Side-chain swaps in a minibinder against an FHA domain-containing protein

The target is an FHA domain-containing protein from Psathyrellaceae, possibly just one domain of it.

Target sequence: MPTLFINLSPAKDSFAFTPKHLNLSNGPIILGSADQTGTQGEPSRESLPHNGWFGPLPTPPPSKKSSNPVEEIYPLSLSAMHAKIWMQGGKVFISDMGAAFKTFVNGACVTNEMELRSGDLLALGSKIPRNRNTPAHITDDQLKPLVAVITIS

Starting binder: GGEEEEEDEEERALYAAMMKEFYRNYRRFKGKVSLKEFKAWFKDIMKQYLKKMRALRRARASQ

Predicted starting complex, target first:
Amino acid sequence: MPTLFINLSPAKDSFAFTPKHLNLSNGPIILGSADQTGTQGEPSRESLPHNGWFGPLPTPPPSKKSSNPVEEIYPLSLSAMHAKIWMQGGKVFISDMGAAFKTFVNGACVTNEMELRSGDLLALGSKIPRNRNTPAHITDDQLKPLVAVITIS
Amino acid sequence: GGEEEEEDEEERALYAAMMKEFYRNYRRFKGKVSLKEFKAWFKDIMKQYLKKMRALRRARASQ
């Protein structure tokens, strides 16, 4: 059985993340928002290079100019269980798991399963525009989707 | 009819999913943004997003 890996590298305007190297030979992988605290009896979902959990921002904003505590920054449009990827017949597929802000491949909304190929742009979520009602505490990073350049090997 | 009810139901489901995501994220702010302010902002974003999704459906249907 062929070994299949998928790399997810951050695109230019993506929510920042450390690149992923995911092994699809061991079954499907869920892509979603990390949660290191383990809330309400749920196990924590720590972001690691070999899993599909994203966030918080890998380099926190500098706090040297401020006495404010450093907060963990997560993308607002990324769901906890956002999308699922798997291999089938030597190919890689993705489906959306009911994410509120949806999943896009090269700008096309994923409504059913869709094949992923090297060079594709995968967006988990959507850019949330800043407007006059946006609370001042909301940072630009929180408004960004997670966008990855796909490499399959 | 039934088509209007299905579209309304689909939009209500999307609205509910978006509200769930915003409440999950609101807890991460630990009270630095009032719930009223956060919710009002989300309603504004939700209206814009629904308009966008309706436009995408119409464009797809016309092809």

All structures and binding effects here were predicted rather than measured, so they may not hold at the bench.

1. The first candidate combined M18->A, E37->D and M53->F. The binder's M18, in helix 1, had rested against the target's A100 and F101. In helix 2, E37 had leaned on target P135, while M53 only grazed target K102 and C109. The predicted verdict was an equivalent binder, so the starting design stayed. A18 hardly reached A100 and the shorter D37 lost P135, but F53 settled against K102. Elsewhere, binder E21 gained a hydrogen bond to the target backbone, while R24 and N25 lost theirs. Gains and losses may have cancelled out.

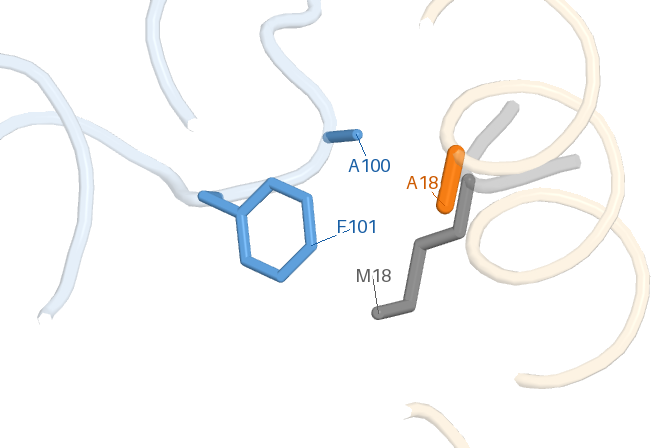
M18->A beside target A100 and F101, with the old side chain in gray, the new one in orange and target residues in blue. Only one of the repeated predictions is pictured each time, with dashes for its possible hydrogen bonds; the text follows the consensus of the predictions, so the two can differ.

2. Next came I45->L in helix 2, where the isoleucine had sat against target I128. The calculations indicated that this swap disfavored complex formation. L45 kept I128 and added target P129, but binder E37 came away from P135. Leucine is the same size as isoleucine but branches farther from the backbone, so its shape may have nudged the helix out of place.

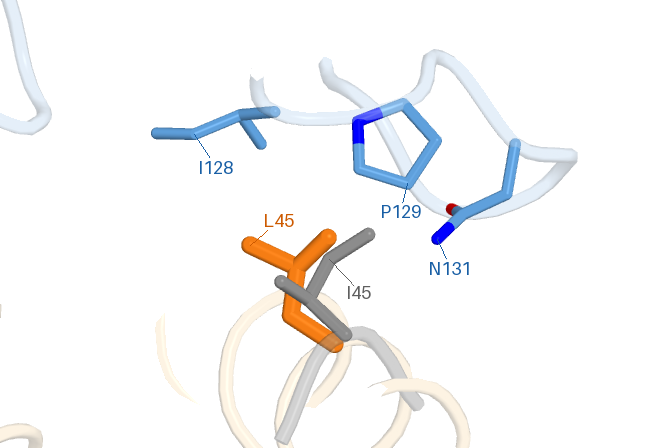
I45->L with target I128, P129 and N131.

3. K32->Y changed the loop between the binder's helices, where the lysine had lain against target H137. Versus the best design so far, it was predicted to bind worse. The complex could not be placed reliably, leaving no new contacts to interpret. A flexible, positive side chain plausibly suited this spot near the target's acidic E71 better than a neutral ring.

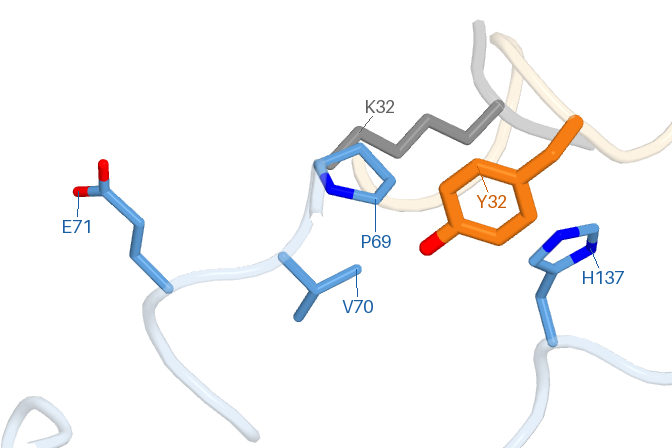
K32->Y with target P69, V70, E71 and H137.

4. N25->L replaced a helix 1 asparagine that had both touched target L76 and hydrogen-bonded to its backbone. For this variant, binding was expected to be weaker than for the best design so far. No dependable binding arrangement emerged. Leucine might look a natural partner for L76, but it cannot hydrogen-bond through its side chain, which probably left that piece of target backbone unsatisfied.

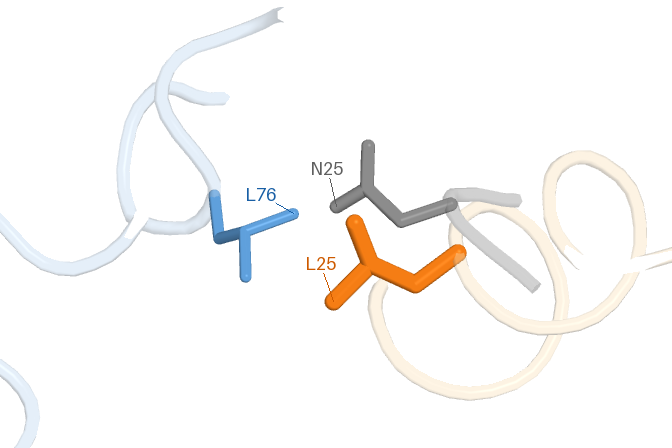
N25->L next to target L76.

5. This candidate carried F22->L and R24->K in helix 1, plus M53->Q in helix 2. F22 had made no lasting target contact, R24 had hydrogen-bonded to the backbone of target L78, and M53 had brushed K102 and C109. With these swaps, predicted affinity decreased. The docking was too uncertain to read. Lysine lacks arginine's broad hydrogen-bonding head, and F22 may have supported the binder's own fold, but no single swap could be blamed.

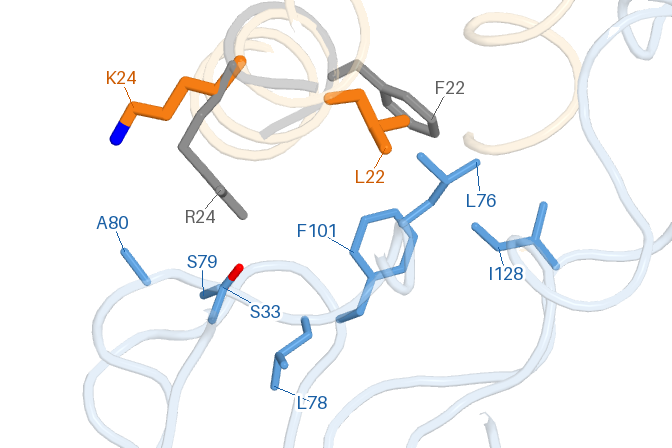
R24->K and F22->L with target S33, L76, L78, S79, A80, F101 and I128.

6. R28->V removed a helix 1 arginine that had hydrogen-bonded to the backbone of target A34 and lain along Y74. The modelled verdict was an impaired binder. Again the binder found no well-defined position. Valine has neither the reach nor the polar tip for those interactions, and it is less comfortable in a helix, so either could have contributed.

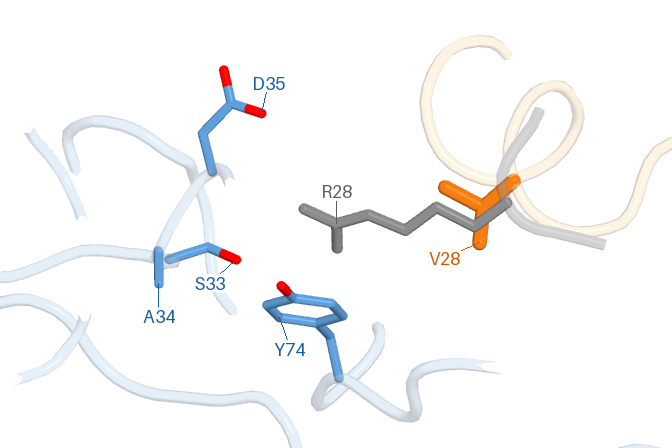
R28->V with target S33, A34, D35 and Y74.

7. E21->Q altered a helix 1 glutamate that had nestled against target S79 and hydrogen-bonded to it. The calculations indicated that the swap favored complex formation, and this became the best design so far. Q21 kept the S79 bond, added bonds to the backbone of target L76 and L78, and touched F101. An amide can donate hydrogen bonds as well as accept them, which probably let it engage backbone carbonyls that a charged glutamate could not.

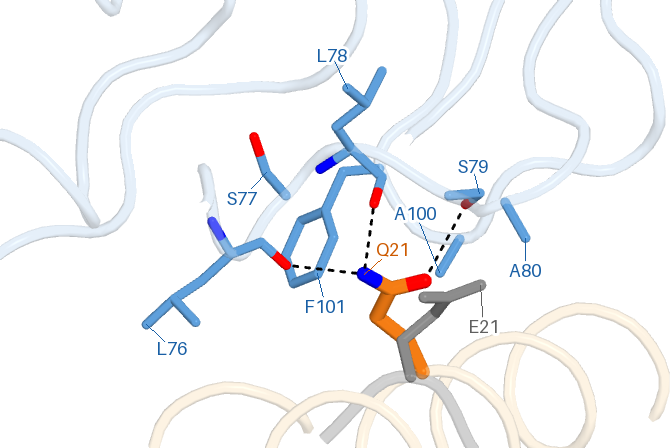
E21->Q with target L76, S77, L78, S79, A80, A100 and F101.

8. With Q21 in place, F29->Y added a hydroxyl to a helix 1 ring that had contacted target L76, H137, I138 and Q142. Compared with the best design so far, it was predicted to bind worse. Y29 stayed on I138 and Q142, even hydrogen-bonding to the latter, but lost L76 and H137. Accommodating the hydroxyl probably shifted the ring, and the new bond apparently did not repay the lost packing.

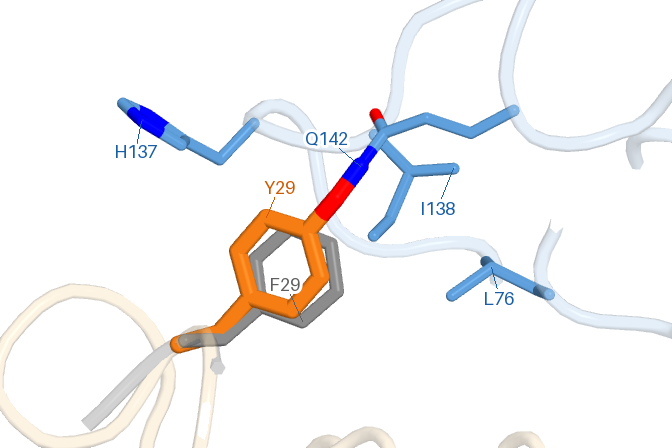
F29->Y among target L76, H137, I138 and Q142.

9. R60->Q lay near the end of helix 2, where the arginine had only skimmed target T111. Binding was expected to be stronger than for the best design so far, and the swap was carried forward alongside Q21. Q60 made just a glancing contact with target C109, while binder F42 now met F101. A small shift in how helix 2 sat is possible, but the contacts at position 60 did not explain the gain.

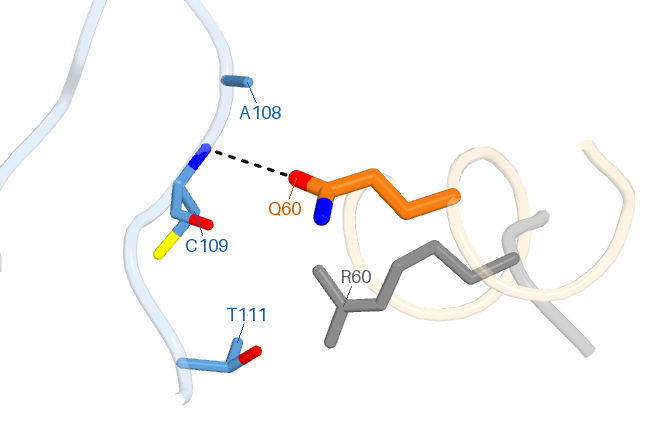
R60->Q near target A108, C109 and T111.

10. The next candidate combined Q21->E, I45->V and Y49->Q. Q21 had bonded to target S79 and the L76 and L78 backbone, and touched F101. In helix 2, I45 had contacted target F101, I128 and P129, while Y49 had lain against F101 and K102, hydrogen-bonding to the F101 backbone and S126. With all three swaps, predicted affinity increased, making this the best design so far.

E21 went back to engaging only S79. V45 held F101 and I128, and Q49 touched F101 while bonding to the backbone of target A100. Elsewhere, binder R24 bonded to the L78 backbone and D44 to N133, although F29 lost L76, H137 and Q142. Smaller side chains may have seated helix 2 better. None of the swaps was isolated, though, and since Q21 had been favored earlier, the return to glutamate may have been a cost that the others outweighed.

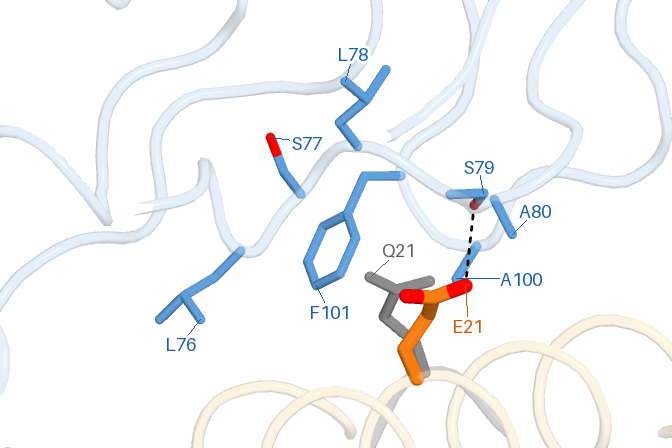
Q21->E with target L76, S77, L78, S79, A80, A100 and F101.

11. L14->N changed a helix 1 leucine that had covered target A100. The predicted verdict was a severely impaired binder. N14 made only faint contact with target A99, A100 and K102. Binder F42 and M53 picked up contacts with F101 and K102, respectively, but the E21 bond to S79 and the D44 bond to N133 disappeared. A short polar amide was probably a poor cover for alanine's methyl group, and losing that hydrophobic contact may have unsettled both helices.

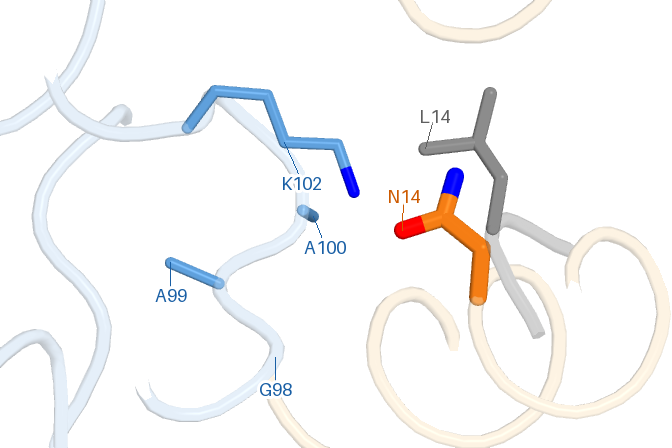
L14->N with target G98, A99, A100 and K102.

12. E6->P, K20->R and Q48->H came together, the first two in helix 1 and the last in helix 2. None of the old residues had touched the target consistently. The calculations indicated that the combination disfavored complex formation. P6 and R20 stayed clear of the target, H48 reached P129, and binder F22, F29 and D44 gained packing. However, E21, R24 and N25 lost their hydrogen bonds to the target's L76 to S79 stretch. Those losses may have outweighed the packing. Proline can disturb a helix, but its role was not tested separately.

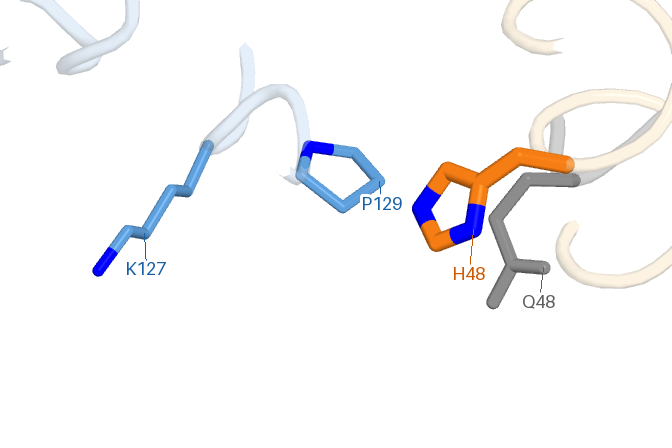
Q48->H beside target K127 and P129.

13. This candidate joined E21->K, M53->Q and L56->A. E21 had bonded to target S79, M53 had no persistent contact, and L56 in helix 2 had rested on target C109. Against the best design so far, it was predicted to bind far worse. No trustworthy complex was obtained. Lysine may have fitted poorly where glutamate and glutamine could both accept a hydrogen bond, and alanine probably fell short of C109. M53->Q had also appeared in candidate 5, so it remained another suspect.

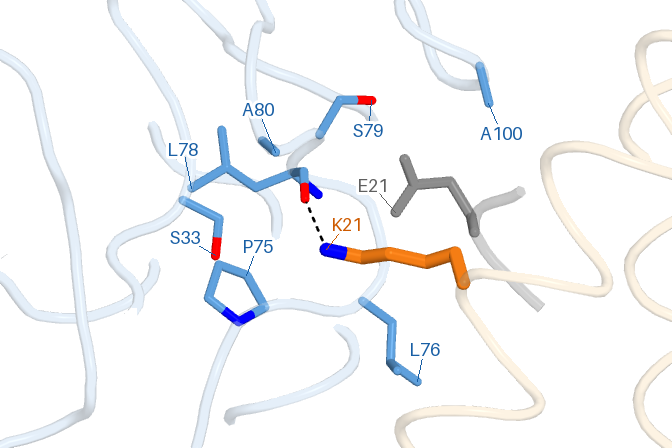
E21->K with target S33, P75, L76, L78, S79, A80 and A100.

14. D44->G, K52->H and L56->V all fell in helix 2. D44 had hydrogen-bonded to target N131 and N133, K52 had grazed S126 and K127, and L56 had contacted C109. Binding was expected to be weaker than for the best design so far. G44 lost its hold on the target, whereas H52 found F104, V56 kept C109 and binder M53 reached K102. Glycine was the likeliest cause, since it removes the bonding side chain and loosens helices, though the other swaps could have contributed.

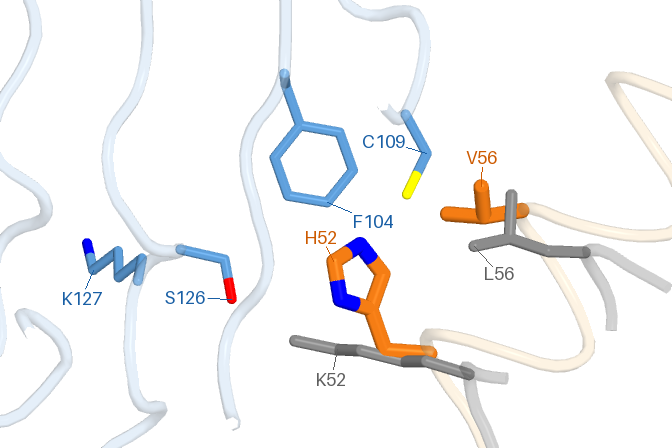
L56->V and K52->H with target F104, C109, S126 and K127.

15. Q49->H replaced the glutamine that had touched target F101 and bonded to the A100 backbone. With histidine there, predicted affinity decreased. H49 preserved both interactions, and binder F29 and F42 gained packing, but E21 lost its bond to S79, D44 its bond to N131, and L56 its contact with C109. The stiffer ring may have kept its local contacts only by shifting the rest of the binder.

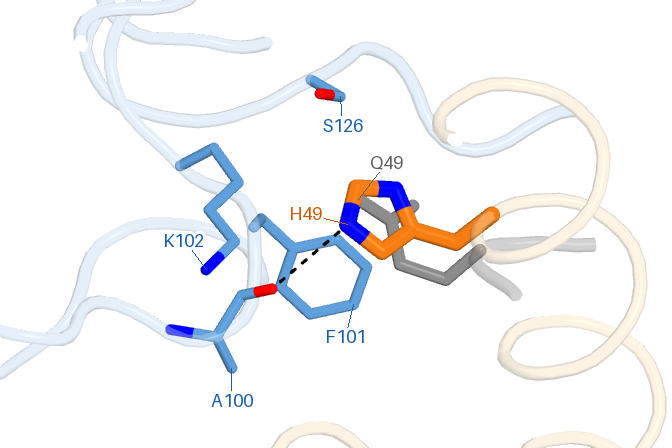
Q49->H with target A100, F101, K102 and S126.

16. Q49->R changed that same glutamine, with its F101 contact and A100 backbone bond. The computed verdict was a greatly impaired binder. R49 still touched F101 but lost the backbone bond. Binder F29 regained H137, while D44 let go of N131. Arginine was probably too long to make glutamine's bond, and it brought positive charge near target K102. Tyrosine, glutamine and histidine had all reached this loop's backbone, which suggested that such a bond mattered.

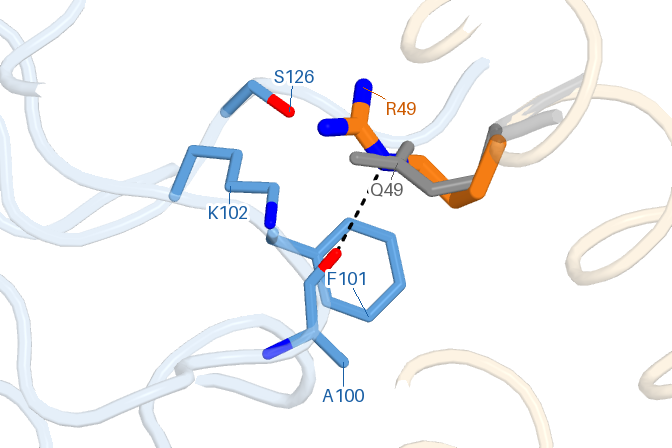
Q49->R with target A100, F101, K102 and S126.

The best design overall was candidate 10, predicted to bind far better than the start, with a confidently modelled interface. Its net changes were I45->V, Y49->Q and R60->Q, since position 21 had returned to glutamate.

Final binder: GGEEEEEDEEERALYAAMMKEFYRNYRRFKGKVSLKEFKAWFKDVMKQQLKKMRALRRAQASQ

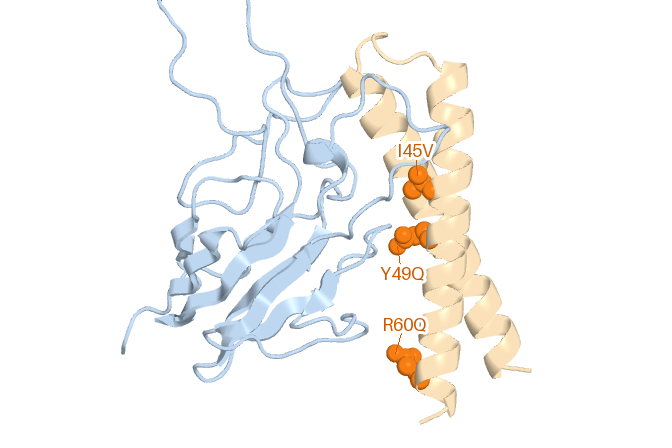
The final complex, with the target in pale blue, the binder in pale orange and the side chains that differ from the start as orange spheres.

For this target, the predictions favor hydrophobic cover for its loops, combined with hydrogen bonds to their exposed backbone. Around target A100 and F101, the cover came from binder L14, A17, M18 and V45, with leucine strongly preferred over asparagine at 14. Binder W41 spanned target L76, I128, N133 to P135, I138 and L143, with F29 and F38 alongside on I138, though W41 itself was never varied.

On the polar side, the predictions favor glutamate or glutamine at binder position 21 for target S79, asparagine at 25 for the L76 backbone, arginine at 28 for the A34 backbone, and glutamine at 49 for the A100 backbone. Lysine suited position 32, where it formed a salt bridge with target E71 in the final model, and glutamine beat arginine at 60 for unclear reasons. Binder R24 and D44 also look worth keeping for their hydrogen bonds, although they were changed only in combinations.

The predictions argue against nonpolar replacements at 25 and 28, tyrosine at 29 or 32, leucine at 45, and histidine or especially arginine at 49. Extra packing was no guarantee of better predicted binding, particularly when it came at the cost of existing hydrogen bonds.